The target was an archaeal DUF371 domain-containing protein, of which the sequence used may represent a single domain. The site lay mainly on β-strands, with adjoining loops and both ends of the chain, and it mixed exposed valines and isoleucines with charged side chains.

Target sequence: MRVVEEIQAFGNPNIQATHRTTLAITKDEQLTKRGDCIVAVKASKGALNLTPRFKEIASRDDATITVIMKVNHKEEVLRGQGSSKLTFRHPNDLVIRKSNYVCNRTLCIHSNKGACDLSREFVVALQNPNQMIVITLIAEVNE

The binder was an antibody Fv with this starting sequence: VH: QVQLQQSGADLVRPGASVKLSCTASGFIVSDYEIHWVKQRPEQGLEWIGRILALFGIIKYAPKFQDKATLTADTSSNTAYLQLSSLTSEDTAVYYCGRWTPVISWGQGTTLTVSS VL: DIVMTQSQKLMSTSVGDRVSITCKASQIVDVLVAWYQQKPGQSPKPLIYLASKRHTGVPDRFTGSGSGTDFTLTINNVQSDDLADYFCLQDYRLPDTFGAGTKLELK

Here is the predicted structure of the unmutated complex.
């Protein structure tokens, strides 16, 4: 069984996408170069805003999480795992992690990609502040 | 640029096994769900299963659980469908496809099982 | 298994018409429905995913709608190149299941 969320977001000139173990999406508009895990800003949803059904399925230890980012005919696909420790309480941020660390921002753990693993061509497209980014979240359990 | 190239048509005897190949170009096969589908004119499209080799996740439709085996080889960038104990009911066109979250299909492989 | 029913097996149309092809799921499938076009001797081609999103390169005269159990593929301004079989697919619950297809032909 799969459940789906859609998030709309935008690029920013300061997106570097160089963090090795995390990738983040934020509702915030301002981004400094210190935010090296952030790949999308002005997002329509943070962790808190995801539907109850999505949070329920993603909070299972057997859940698989897929994140699809599309911009200007380019796409990146990231995959990770759910966890019973996920809380989805952060109002602005959503974070994909290669580690098993969970906080109120964490969408998924054991991700195959961090921000640095996005292609540099894709990252260049993310640096346009007028470019809309469509982000699809898919949580799946074996039911 | 993104392409799935399937192996050529095959003619096999009942009771044998066959291994159909699906070679990816323009992407790494293990990073994507690769789906397999059987098509017969009177039976339509039947979903066989999918493989996500990155996480070692393989799912089968119940009716293919004992018929089909899905594998992938990262070194050759190829996904495989193995069919065992072939009968005339296995005569079909078989498609592989990359899921994102719509399936983009290869060209198909015609399998004929004949005594 | 979730049954995807395409009640119309054959639809006759004319160039320039608007055609609606329906697909009904036996259980709720949310928006996890895709539509495919297939011409004789060819592999299926993706048209619509997540019920309403067009795949890259699909003309905007193809639109998808619906959620839950009732889904529609609409073709506006039908062209001769649109004469094909059309299948829905649900991937909400295992196993994935296809509709039986709707053939679109000229009057």
């Amino acid at each position: 069984m799969r459940v789906v969320e859609e998030i709309q977001a935008f690029g920013n000139p300061n997106i570097q996408a160089t963090h090795r173990t995390t990738l983040a999406i934020t509702k915030d508009e301002q981004l400094t170069k210190r935010g090296d895990c952030i790949v999308a800003v002005k997002a329509s949803k943070g962790a808190l805003n995801l539907t109850p059904r999505f949070k329920e399925i993603a909070s299972r230890d057997d859940a698989t999480i897929t994140v699809i980012m599309k911009v200007n005919h380019k796409e990146e696909v990231l995959r990770g795992q759910g966890s019973s420790k996920l809380t989805f309480r952060h109002p602005n941020d959503l974070v994909i992690r290669k580690s098993n660390y969970v906080c109120n921002r964490t969408l998924c753990i054991h991700s195959n990609k961090g921000a640095c693993d996005l292609s540099r061509e894709f990252v260049v497209a993310l640096q346009n502040p007028n470019q809309m980014i469509v982000i699809t979240l898919i949580a799946e359990v074996n039911e | 640029q993104v392409q799935l190239q399937q192996s050529g048509a095959d003619l096999v005897r009942p009771g044998a096994s066959v291994k159909l190949s699906c070679t990816a170009s323009g992407f790494i096969v293990s990073d994507y769900e690769i789906h397999w589908v059987k098509q017969r004119p009177e039976q339509g499209l039947e979903w066989i299963g999918r493989i996500l080799a990155l996480f070692g996740i393989i799912k089968y439709a119940p009716k293919f659980q004992d018929k089909a085996t899905l594998t992938a080889d990262t070194s050759s960038n190829t996904a495989y469908l193995q069919l065992s104990s072939l009968t005339s009911e296995d005569t079909a066109v078989y498609y592989c496809g990359r899921w994102t979250p719509v399936i983009s299909w290869g060209q198909g492989t015609t399998l004929t099982v004949s005594s | 298994d979730i049954v995807m029913t395409q009640s119309q097996k054959l639809m006759s149309t004319s160039v320039g018409d608007r055609v609606s092809i329906t697909c009904k799921a036996s259980q709720i499938v949310d928006v996890l429905v895709a539509w495919y076009q297939q011409k004789p001797g060819q592999s299926p081609k993706p048209l619509i995913y997540l019920a309403s999103k067009r795949h890259t390169g699909v003309p905007d005269r193809f639109t998808g709608s619906g959620s839950g159990t009732d889904f529609t593929l609409t073709i506006n301004n039908v062209q001769s190149d649109d004469l094909a079989d059309y299948f829905c697919l649900q991937d909400y619950r295992l196993p994935d299941t296809f509709g039986a297809g709707t053939k679109l032909e000229l009057k």

Residues were numbered sequentially along each chain. All structures and mutational effects came from computational assessment of the interface, and none was measured experimentally.

In the starting model, target Arg2 formed salt bridges with VH Glu33 and VL Asp91 and lay against VH Trp99, VL Leu32 and VL Tyr92. Hydrophobic residues of CDR-H2 covered target Arg79 and Asn112. Each mutant was compared with the reference, meaning the best design up to that point.

The first mutation, VL S52N, changed a CDR-L2 serine that had no persistent contact with the target. The mutant ranked about level with the reference and was not kept. Asn52 also stayed clear of the target, which probably explains the tolerance. Contacts gained elsewhere by VH Phe55 and Lys59 brought no evident benefit.

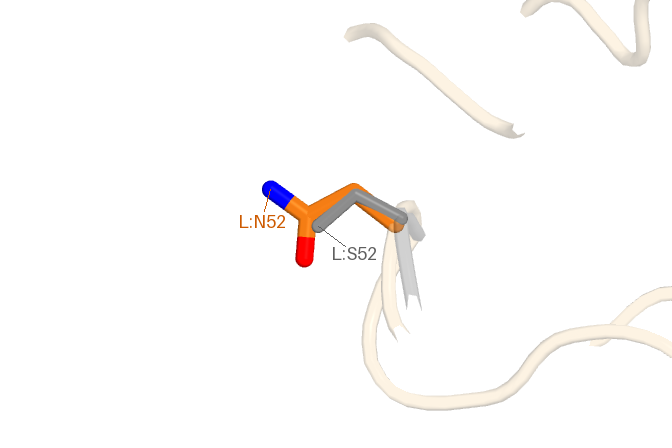
VL S52N, with the old side chain in gray and the new one in orange; target residues, otherwise blue, are too distant to appear. In every panel, a dashed line is a polar contact in that particular model; the description keeps to bonds found in a majority of the models.

VL K53P replaced the neighboring lysine, which formed a salt bridge with target Glu6. This mutant was predicted to bind worse, and Lys53 was retained. The model gave no reliable placement from which to read new contacts. Proline cannot supply the ion pair and also restricts the backbone, so either effect may have contributed.

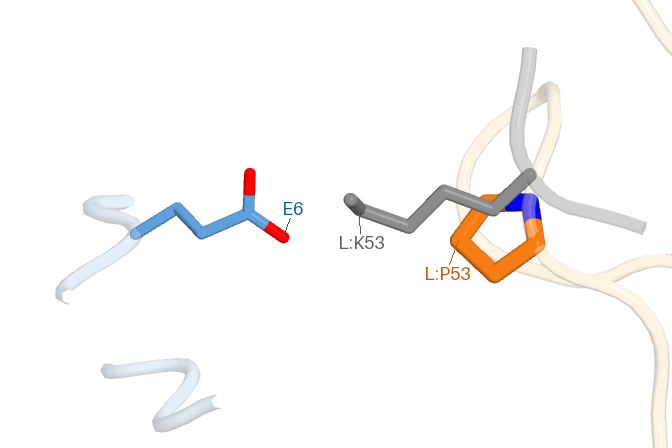
VL K53P, shown with target Glu6.

In CDR-L3, VL L94V shortened a leucine that made no consistent target contact. The mutation was computed to be strongly favorable, and the mutant became the reference. Val94 only grazed target Glu140, and the salt bridge between VL Asp91 and target Arg2 was lost. These contacts did not explain so large a gain, although a compact side chain may have let the loop settle better against the target.

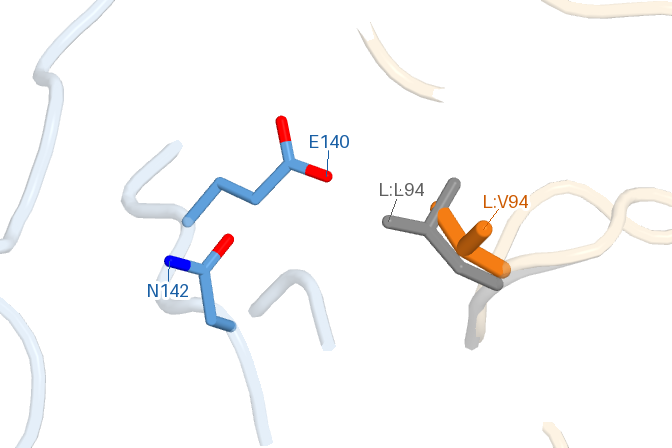
VL L94V, shown with target Glu140 and Asn142.

VH D31N removed the charge from a CDR-H1 aspartate whose backbone hydrogen-bonded to target Arg79. It ranked lower and was discarded. Asn31 kept the backbone bond, but VH Leu54 lost its packing against target Arg79, while the VL Asp91 salt bridge returned. A negative charge may suit this position because of the nearby target arginine.

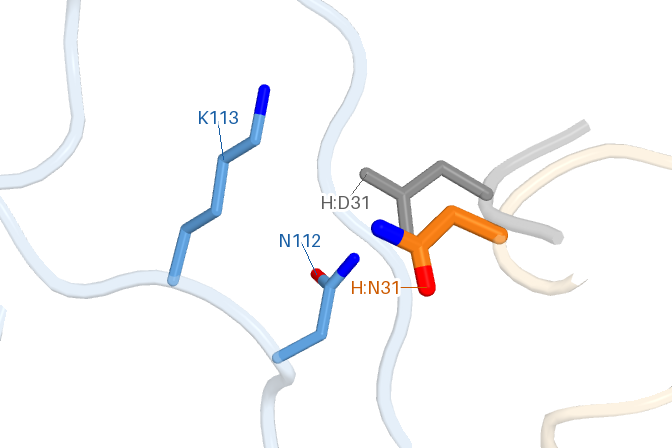
VH D31N beside target Asn112 and Lys113.

VH F55R exchanged a CDR-H2 phenylalanine that rested on target Thr64, Arg79 and Gly80. Predicted binding was essentially unchanged, and Phe55 stayed. Arg55 still lay against Gly80 and hydrogen-bonded to the target backbone at Arg79 and His110, while VL Arg93 lost contact with target Met1. The new polar bonds apparently made up for the lost packing without exceeding it.

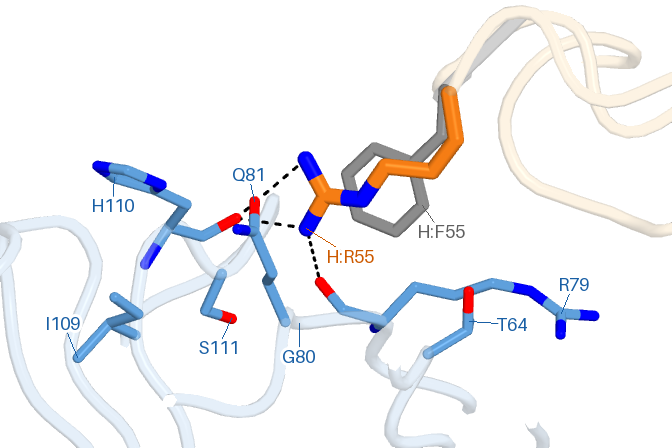
VH F55R among target residues including Thr64, Arg79, Gly80 and His110.

In CDR-H3, VH T100V altered a threonine that only brushed target Ile68, Lys70 and Glu75. The mutation was predicted to improve binding and was carried forward with VL L94V. Val100 packed against target Ile68. Elsewhere, VL Arg93 gained packing with target Glu143, and VH Pro101 lost its contact with target Ile138. Exchanging a hydroxyl for a methyl group preserves the branched shape, so the gain probably reflected a better match to the nonpolar isoleucine.

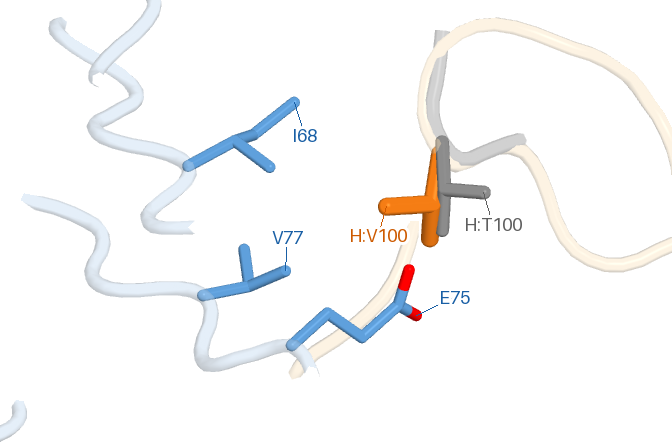
VH T100V, shown with target Ile68, Glu75 and Val77.

VL R93Y replaced a CDR-L3 arginine that lay against target Met1 and Glu143 and hydrogen-bonded to the Glu143 backbone. The change was computed to be unfavorable and was not adopted. Tyr93 made the same set of contacts, so these did not account for the loss. One plausible cause was the removal of a positive charge beside the acidic C-terminal residue of the target.

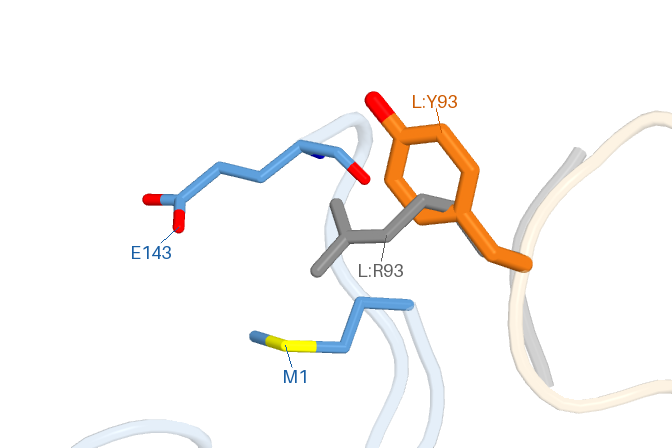
VL R93Y beside target Met1 and Glu143.

VL L32F enlarged a CDR-L1 leucine that contacted target Arg2 and Val4. The mutant ranked higher and became the new reference. Phe32 kept both contacts and also reached target Val3 and Ile138, suggesting that the broad ring covered this largely nonpolar strand surface more fully. The VH contacts shifted as well: Asp31 gained a hydrogen bond to target Asn112, Pro101 replaced Trp99 against target Ile138, and Leu52 lost its packing with target Arg79.

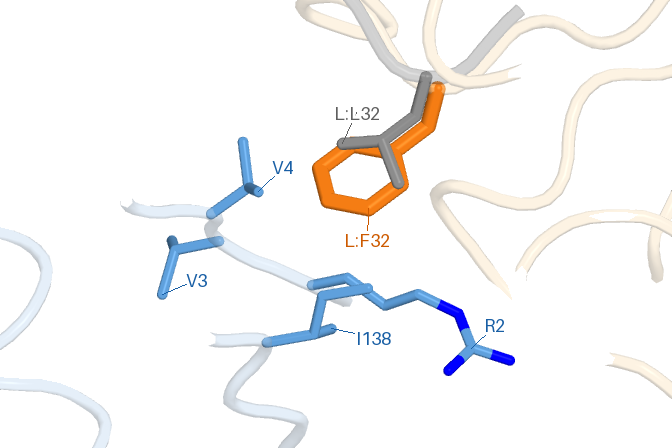
VL L32F, shown with target Arg2, Val3, Val4 and Ile138.

VH S30A removed the hydroxyl from a CDR-H1 serine with no lasting target contact. The computed effect was neutral, and the reference stood. Ala30 did not engage the target either, as might be expected for a position outside the contact surface.

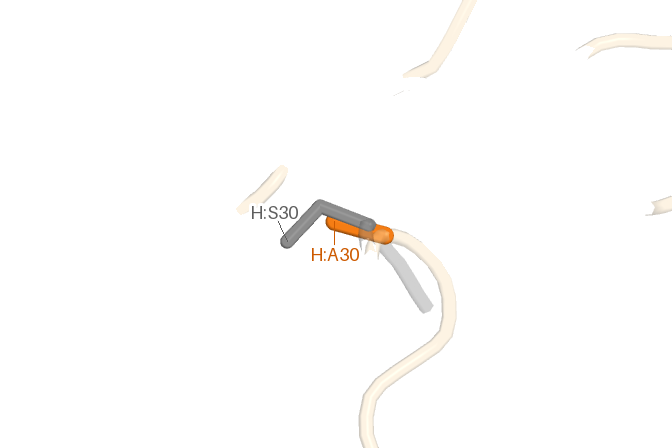
VH S30A, with no target residue near enough to be shown.

VL F32N put a small polar residue in place of the ring that spanned target Arg2, Val3, Val4 and Ile138. It was predicted to impair binding severely, so Phe32 was kept. Asn32 hydrogen-bonded to the backbone of target Arg2 but reproduced none of the packing, and several VH contacts rearranged. The order of phenylalanine above leucine, with asparagine far below phenylalanine, suggested that nonpolar coverage mattered more here than an added hydrogen bond.

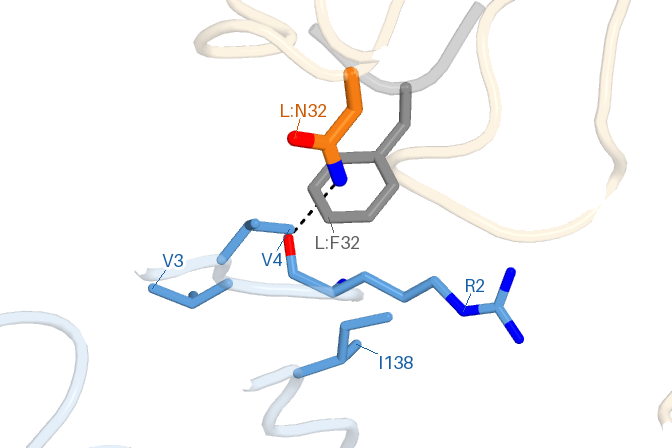
VL F32N, shown with target Arg2, Val3, Val4 and Ile138.

In CDR-H3, VH W99Y reduced the size of an aromatic residue lying against target Arg2. The mutant was predicted to bind about as well as the reference and was not retained. Tyr99 preserved that contact, so the smaller ring appeared sufficient. Elsewhere, VH Leu52 regained target Arg79, while VH Asp31 lost its hydrogen bond to target Asn112.

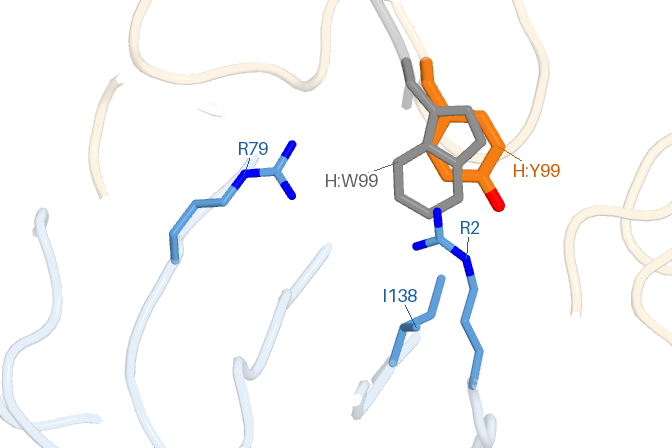
VH W99Y beside target Arg2, Arg79 and Ile138.

VH R50N neutralized a CDR-H2 arginine that formed a salt bridge with target Glu140 but also sat near the positive charge of target Arg2. The ranking hardly moved, and Arg50 remained. Asn50 made only marginal contact with Arg2, and VH Lys59 took over the pairing with Glu140, while its hydrogen bond to target Asn142 gave way to packing. The substitute ion pair and the relief of repulsion may have offset the lost bridge.

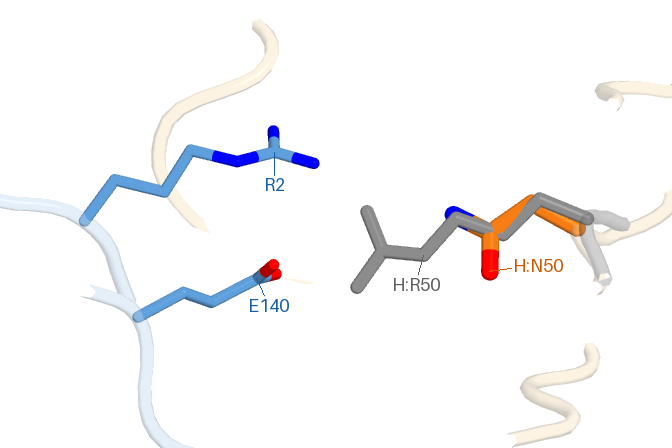
VH R50N, shown with target Arg2 and Glu140.

VH I57V trimmed a CDR-H2 isoleucine that lightly touched target Thr64. It was computed to be neither favorable nor unfavorable and was set aside. Val57 made the same faint contact, implying that the extra carbon had contributed little.

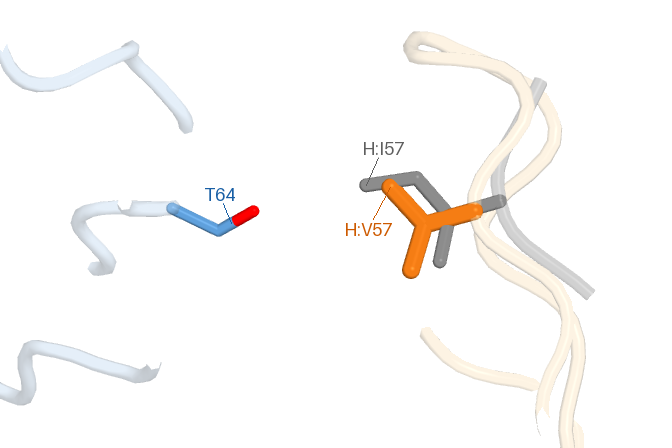
VH I57V beside target Thr64.

VL V94R introduced a long, charged side chain where valine just reached target Glu140. This mutant ranked far lower, and Val94 was retained. Arg94 formed a salt bridge with Glu140 but also came close to target Arg2. Among other shifts, VL Asp91 again paired with Arg2, VH Arg50 was no longer close to it, and VH Lys59 lost its hydrogen bond to target Asn142. Repulsion may have outweighed the new ion pairs, and because leucine also fared much worse than valine, bulk was a likely contributor.

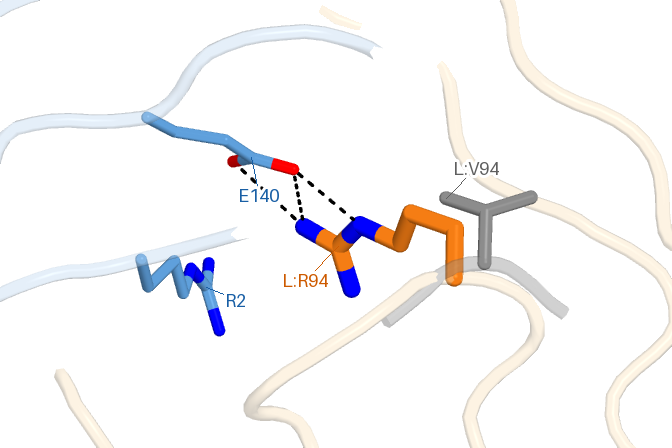
VL V94R, shown with target Arg2 and Glu140.

At the base of CDR-H3, VH R98K changed an arginine that formed a salt bridge with target Glu75. No appreciable change in binding was predicted, and Arg98 stayed. The shorter lysine made no sustained target contact, which suggested that this bridge added little.

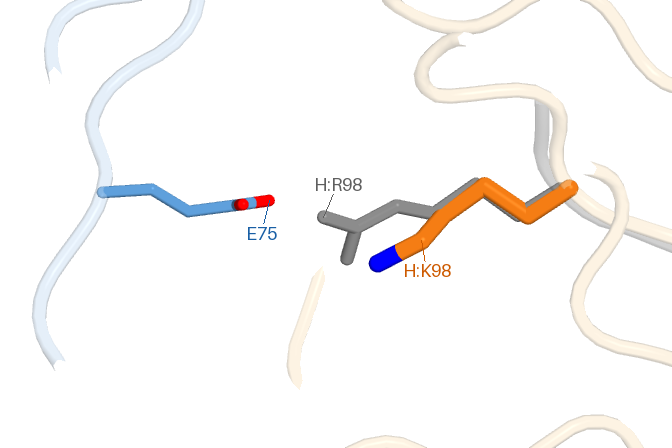
VH R98K beside target Glu75.

The best design overall combined VL L94V, VH T100V and VL L32F. It ranked far higher than the starting Fv, and its interface was predicted with confidence.

Final sequence: VH: QVQLQQSGADLVRPGASVKLSCTASGFIVSDYEIHWVKQRPEQGLEWIGRILALFGIIKYAPKFQDKATLTADTSSNTAYLQLSSLTSEDTAVYYCGRWVPVISWGQGTTLTVSS VL: DIVMTQSQKLMSTSVGDRVSITCKASQIVDVFVAWYQQKPGQSPKPLIYLASKRHTGVPDRFTGSGSGTDFTLTINNVQSDDLADYFCLQDYRVPDTFGAGTKLELK

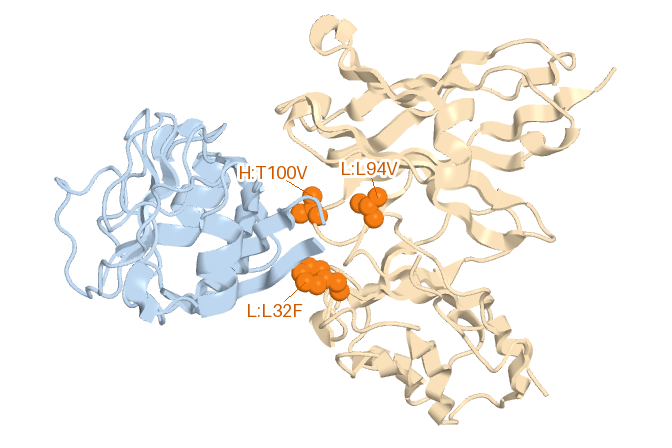
The final complex, with the target in pale blue, the binder in pale orange and the side chains that differ from the start as orange spheres.

Taken together, the predictions favored nonpolar side chains sized to the target's exposed strands: an aromatic ring at VL 32 over target Val3, Val4 and Ile138, and valine at VH 100 against target Ile68 and Val77. They also strongly favored a compact valine at VL 94. Around target Arg2, the preferred model kept a salt bridge from VH Glu33, backbone hydrogen bonding from VL Asp91 and Tyr92, and an aromatic residue at VH 99, where tryptophan and tyrosine served about equally. VH 55 accepted either phenylalanine packing or arginine hydrogen bonds.

The preference for charge depended on position. The predictions favored keeping VL Lys53 opposite target Glu6, VL Arg93 beside target Glu143 and VH Asp31 near target Arg79, whereas the salt bridges of VH Arg50 and Arg98 were individually dispensable. They disfavored proline at VL 53 and, most strongly, a small polar residue at VL 32 or a longer side chain at VL 94, even when it brought a new hydrogen bond or salt bridge.